# Editing a nanobody against TatB

The starting design is a nanobody of 113 residues with no reliably predicted position on its target, the preprotein translocase subunit TatB from Companilactobacillus sp. (possibly a single domain of it). All structures and outcomes here come from computer prediction, not from experiment.

Target: MAYDVLLTSTEMGSGDKALTENLMLAFIHTLTERKEKPENLVMYGLGVKLAKKNAESLNDLKALADSGVNVLSCGICTDYYEMGDQIGVGGITTMPEVVDILASDNTLVHP

Starting nanobody: DVQLVESGGGLVQPGGSLRLSCAASESIFKGNTMAWYRQGPGEQRELVAVIRVNGKAKYADSVKGRFTISRDNAKNMVYLLMSNLRPEDTAVYYCNRYGDEPWGQGTQVTVSS

Numbering is sequential along each chain, rather than by an antibody scheme. Each variant is built on the running best and compared with it.

## Glutamine in place of Arg52

Without a settled pose, the binder's Arg52 in CDR2 has no assignable contacts. What does shortening and neutralizing it do?

Result: The variant outperforms the start in silico and becomes the running best. A pose emerges, with Gln52 against the target's strand residue Asn70, which may prefer a smaller, uncharged neighbour.

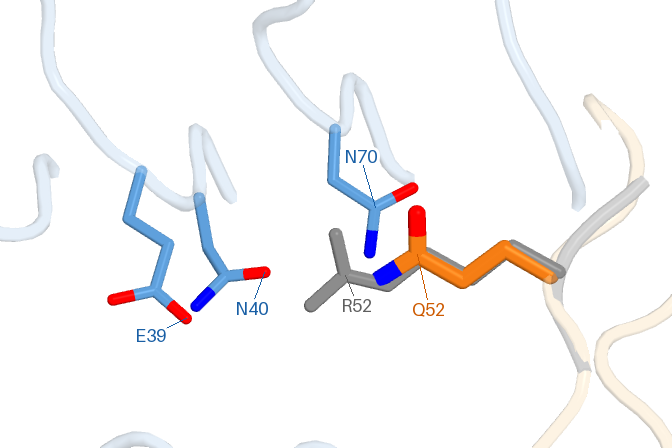
Glutamine (orange) in place of Arg52 (gray), with target Glu39, Asn40 and Asn70 (blue). Dashes in these pictures mark polar contacts in a single prediction; a bond that most other predictions lack is treated as absent in the text.

## Valine in place of Tyr98, serine in place of Asp100

In CDR3, Tyr98 hydrogen-bonds through its backbone to target Thr94, lies against the helical Pro96, Glu97 and Asp100, and hydrogen-bonds to that aspartate. The binder's own Asp100 touches Thr94. Can smaller residues serve?

Result: This is a far poorer predicted binder, with no dependable pose. Losing the ring could explain it, but the edits cannot be separated.

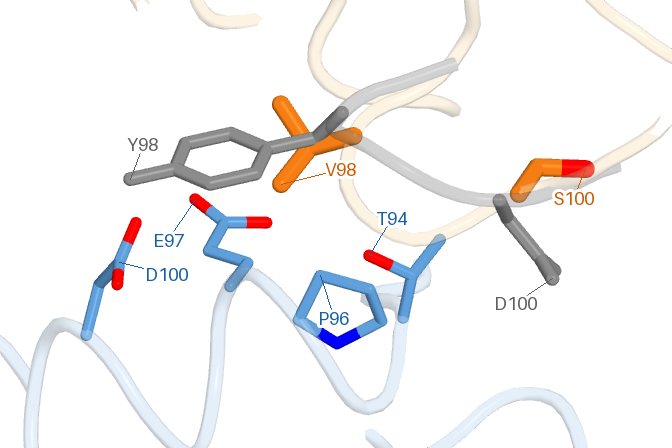
Valine 98 and serine 100, overlaid on the earlier pose, with target Thr94, Pro96, Glu97 and Asp100.

## Tyrosine in place of Lys56

Lys56 in CDR2 hydrogen-bonds to the backbone of Gly68, in a target loop. How does an aromatic residue compare?

Result: It underperforms in silico, and the pose becomes uncertain. Lysine's flexible amine probably reaches that backbone more easily.

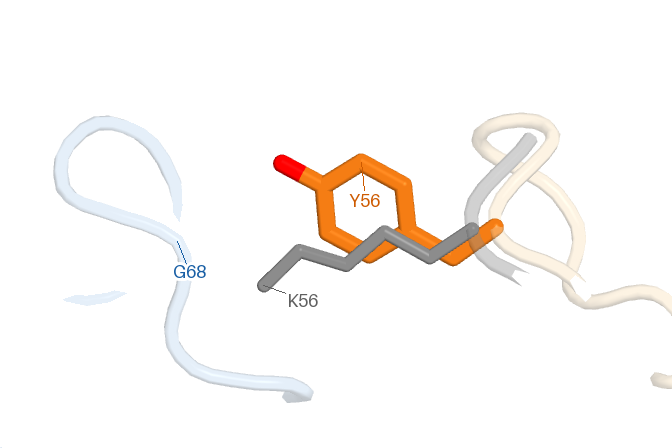
Tyrosine in place of Lys56, with target Gly68.

## Isoleucine in place of Tyr98, valine in place of Asp100

These binder residues share target Thr94, and Tyr98 also covers the helix. What about branched hydrocarbons?

Result: The variant underperforms badly in silico and has no clear placement. Neither side chain can hydrogen-bond, which may contribute.

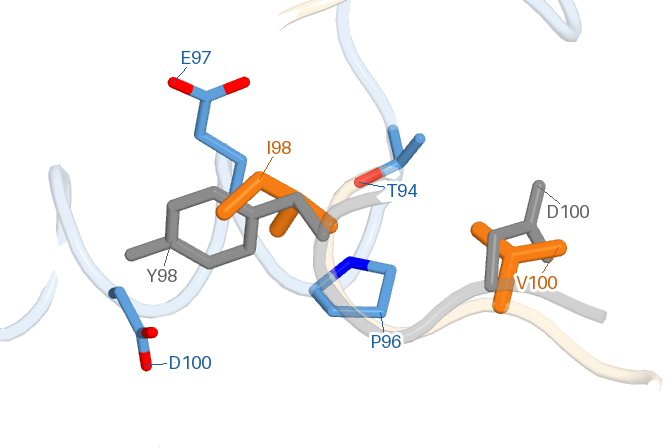
Isoleucine 98 and valine 100, overlaid on the earlier pose, with target Thr94, Pro96, Glu97 and Asp100.

## Threonine in place of Gln52, asparagine in place of Arg97

Gln52 rests on target Asn70, and CDR3's Arg97 on target Thr94. What happens when both are shortened?

Result: The pair gives a poorer predicted binder with an unsettled pose. Either residue might fall short of its partner.

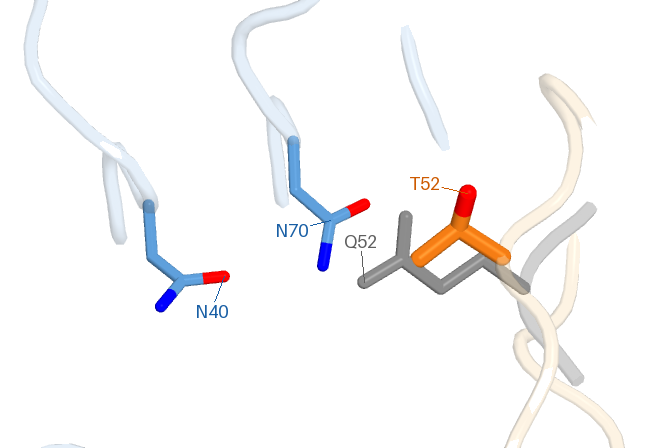
Threonine in place of Gln52, with target Asn40 and Asn70.

## Histidine in place of Tyr98

The binder's Tyr98 spans target Pro96, Glu97 and Asp100. Can another ring do so?

Result: Histidine makes a much poorer predicted binder, without a reliable pose. It likely lacks the reach to cover the helix and hydrogen-bond to the target's Asp100.

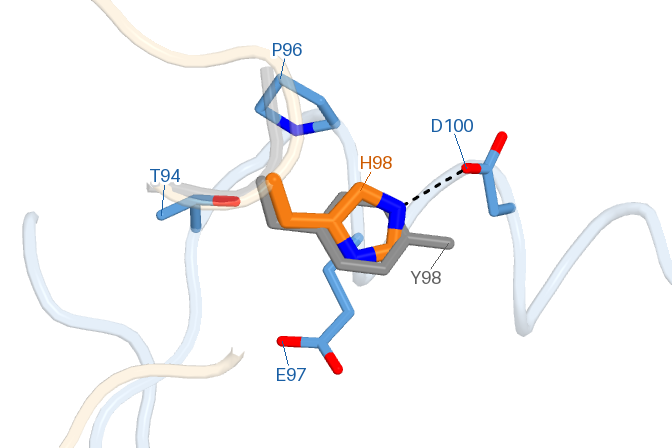
Histidine in place of Tyr98, with target Thr94, Pro96, Glu97 and Asp100.

## Proline in place of Arg97

The binder's Arg97 leans on target Thr94. What does a rigid residue do here?

Result: The variant underperforms in silico. Pro97 only grazes Thr94, suggesting that arginine's long, flexible chain supplies useful packing.

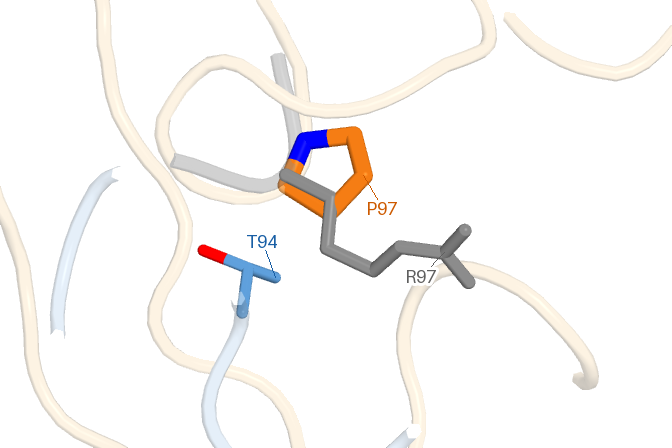
Proline in place of Arg97, with target Thr94.

## Leucine in place of Gly31

Gly31 in CDR1 makes a backbone-to-backbone hydrogen bond with Ile92, on a target strand. What does adding a side chain do?

Result: This is a better predicted binder and the new running best. Leu31 keeps the bond and packs against Ile92, as does the binder's Asn32 now. Burying this hydrophobic target residue plausibly explains the gain.

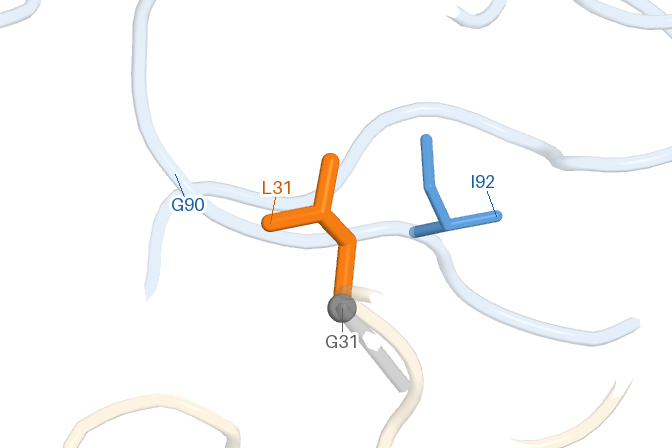
Leucine in place of Gly31, with target Gly90 and Ile92.

## Glutamate in place of Gly99

Gly99 in CDR3 just brushes target Pro96. How does an acid fare there?

Result: It underperforms severely in silico, leaving no trustworthy pose. Crowding, lost flexibility or repulsion from the acidic target helix could be responsible.

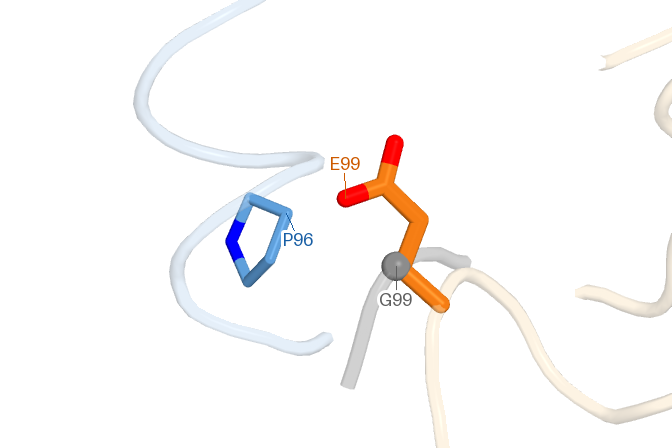
Glutamate in place of Gly99, with target Pro96.

## Leucine in place of Thr33

Thr33 in CDR1 both packs against and hydrogen-bonds to target Glu97. Does a larger, nonpolar residue suit this spot?

Result: A far poorer predicted binder emerges, with no firm placement. Leucine adds bulk and offers the carboxylate no hydrogen bond, and both may matter.

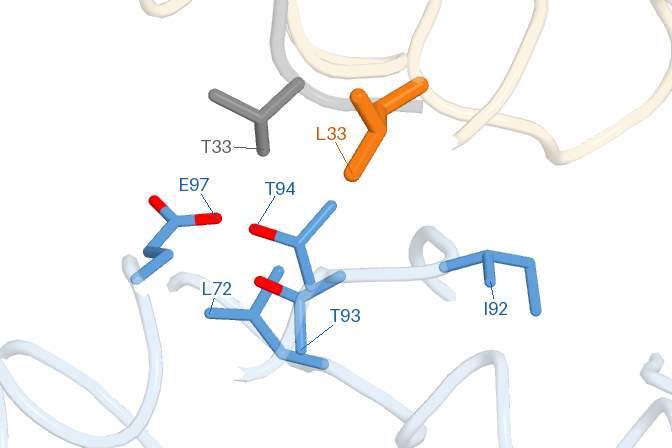
Leucine in place of Thr33, with target Leu72, Ile92, Thr93, Thr94 and Glu97.

## Serine in place of Thr33

The binder's Thr33 presents a hydroxyl and a methyl group near target Glu97. Is the hydroxyl enough?

Result: Serine underperforms in silico. The hydrogen bond survives but the packing goes, so the methyl appears to contribute.

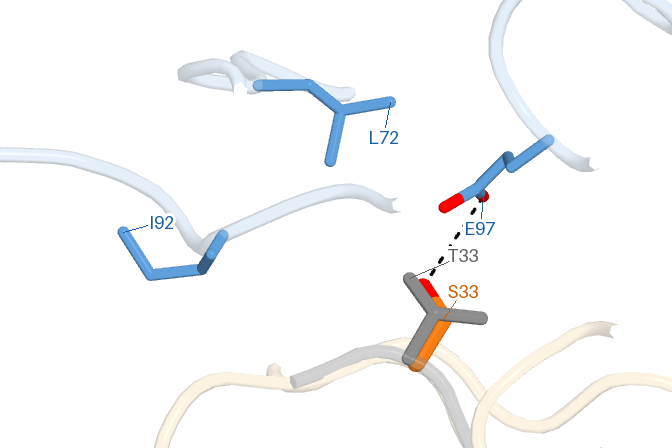
Serine in place of Thr33, with target Leu72, Ile92 and Glu97.

## Tyrosine in place of Leu31

The binder's Leu31 holds target Ile92 through backbone and side chain. What does a larger residue do?

Result: The variant is a much poorer predicted binder, and its pose is unresolved. The ring may be too bulky to preserve the backbone pairing.

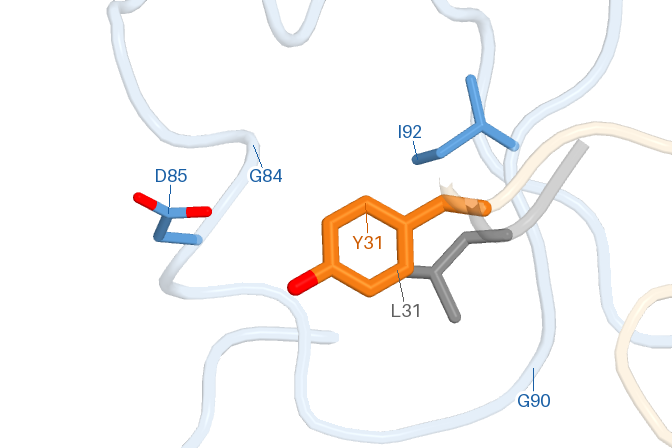
Tyrosine in place of Leu31, with target Gly84, Asp85, Gly90 and Ile92.

## Lysine in place of Thr33

The binder's Thr33 hydrogen-bonds to the negatively charged target Glu97. How does a positive charge compare?

Result: Lysine underperforms sharply in silico, with no convincing pose. Despite the complementary charge, it is probably too long for this site.

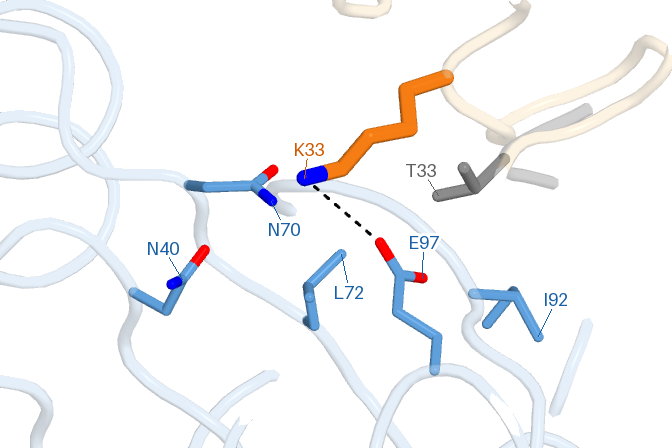
Lysine in place of Thr33, with target Asn40, Asn70, Leu72, Ile92 and Glu97.

## Proline in place of Asn32, isoleucine in place of Thr33

In CDR1, Asn32 touches target Ile92 and Thr33 engages target Glu97. What if both become nonpolar?

Result: Together they yield a far poorer predicted binder that cannot be reliably placed. Proline may distort the loop and isoleucine removes the hydroxyl, but their effects are not separable.

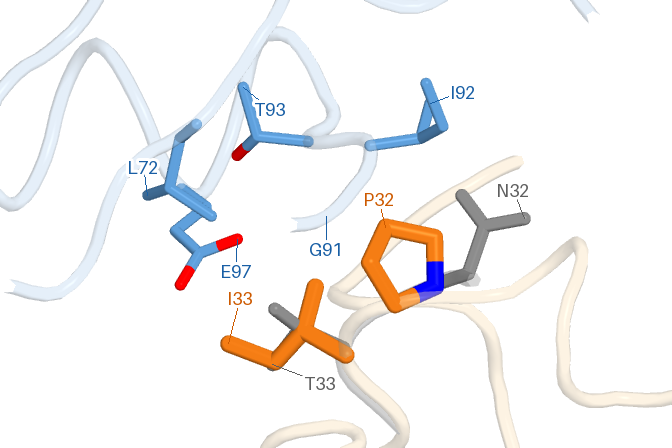
Proline 32 and isoleucine 33, overlaid on the earlier pose, with target Leu72, Gly91, Ile92, Thr93 and Glu97.

## Tyrosine in place of Arg97

The binder's Arg97 lies against target Thr94. Can an aromatic ring take over?

Result: This is a poorer predicted binder. Tyr97 scarcely meets Thr94, and the binder's Asn32 trades its packing on Ile92 for a hydrogen bond to that residue's backbone. As with proline, reduced packing is a plausible cause.

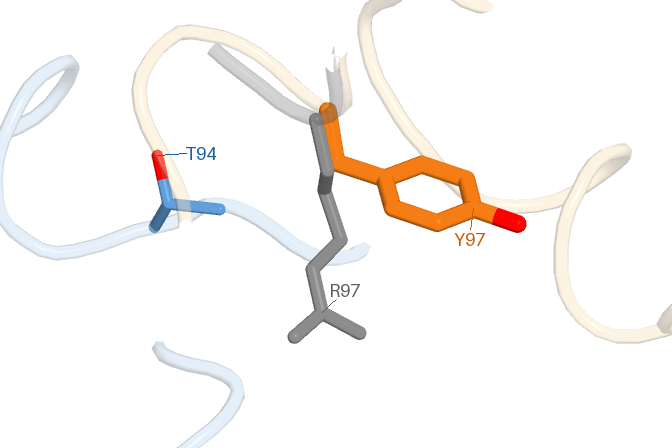
Tyrosine in place of Arg97, with target Thr94.

## Arginine in place of Lys30, asparagine in place of Gln52

Lys30 in CDR1 has no consistent target contact, while Gln52 sits against target Asn70. What do these conservative edits do?

Result: The variant outperforms the running best in silico and replaces it. Asn52 keeps the packing and adds a hydrogen bond to Asn70, while Arg30 skims target Gly84, Asp85 and Ile92. The binder's Thr33 gains a backbone-to-backbone bond with Ile92. The new bonds may explain the gain, though neither edit can be credited alone.

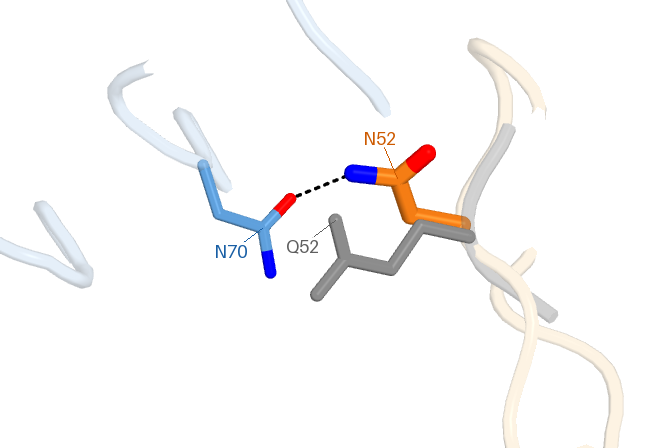
Asparagine in place of Gln52, with target Asn70.

## Isoleucine in place of Tyr98

The binder's Tyr98 still bridges target Thr94 and the adjacent helix. How does isoleucine fare as a single edit?

Result: It underperforms by a wide margin in silico, and the pose is lost. Replacing tyrosine alone suffices, probably because its ring and hydroxyl anchor CDR3.

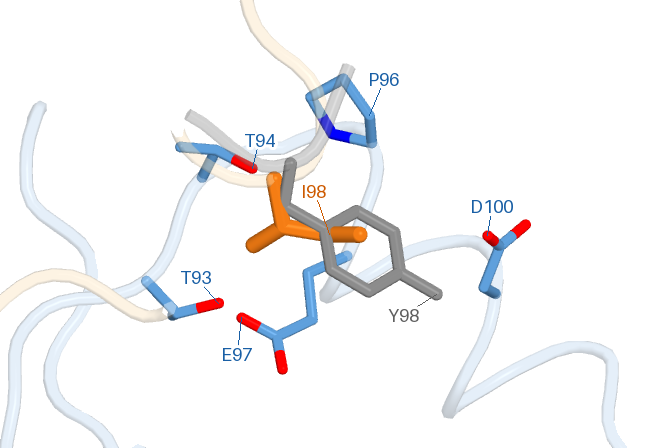
Isoleucine in place of Tyr98, overlaid on the earlier pose, with target Thr93, Thr94, Pro96, Glu97 and Asp100.

## The overall best

The best design carries Arg30, Leu31 and Asn52. It is a far better predicted binder than the start, with moderate confidence in its modelled interface.

Final nanobody: DVQLVESGGGLVQPGGSLRLSCAASESIFRLNTMAWYRQGPGEQRELVAVINVNGKAKYADSVKGRFTISRDNAKNMVYLLMSNLRPEDTAVYYCNRYGDEPWGQGTQVTVSS

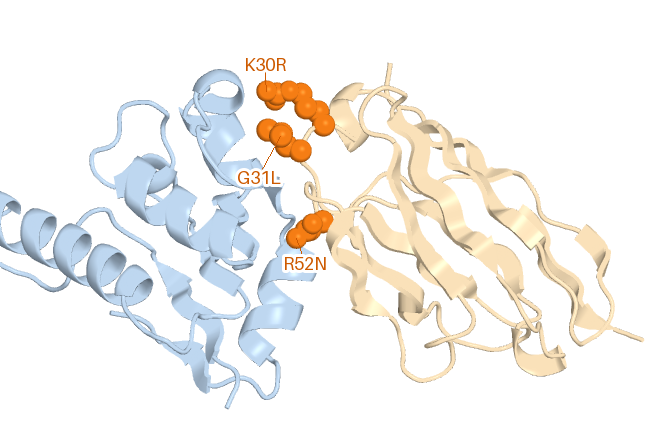
The final complex, with the target pale blue, the binder pale orange and side chains that differ from the start as orange spheres.

## What this target wants

The predictions favor a CDR1 that pairs with the backbone of target Ile92 through binder positions 31 and 33. Position 31 does best with a medium hydrophobic side chain, leucine, alongside Asn32. Position 33 favors threonine, whose compact side chain both packs on and hydrogen-bonds to target Glu97.

In CDR2, they favor a neutral amide at 52 facing target Asn70, and lysine at 56 reaching the Gly68 backbone. The binder's Val53 also packs on target Gly91, and its Lys58 forms a salt bridge with target Glu39, though neither was varied.

In CDR3, they favor tyrosine at 98 across the target helix, arginine at 97 against Thr94, and glycine at 99. The binder's Asp100 also touches Thr94 but was never edited alone.

The predictions argue against tyrosine at 31 or 56, long or nonpolar side chains at 33, proline or tyrosine at 97, glutamate at 99, and every tested replacement of Tyr98.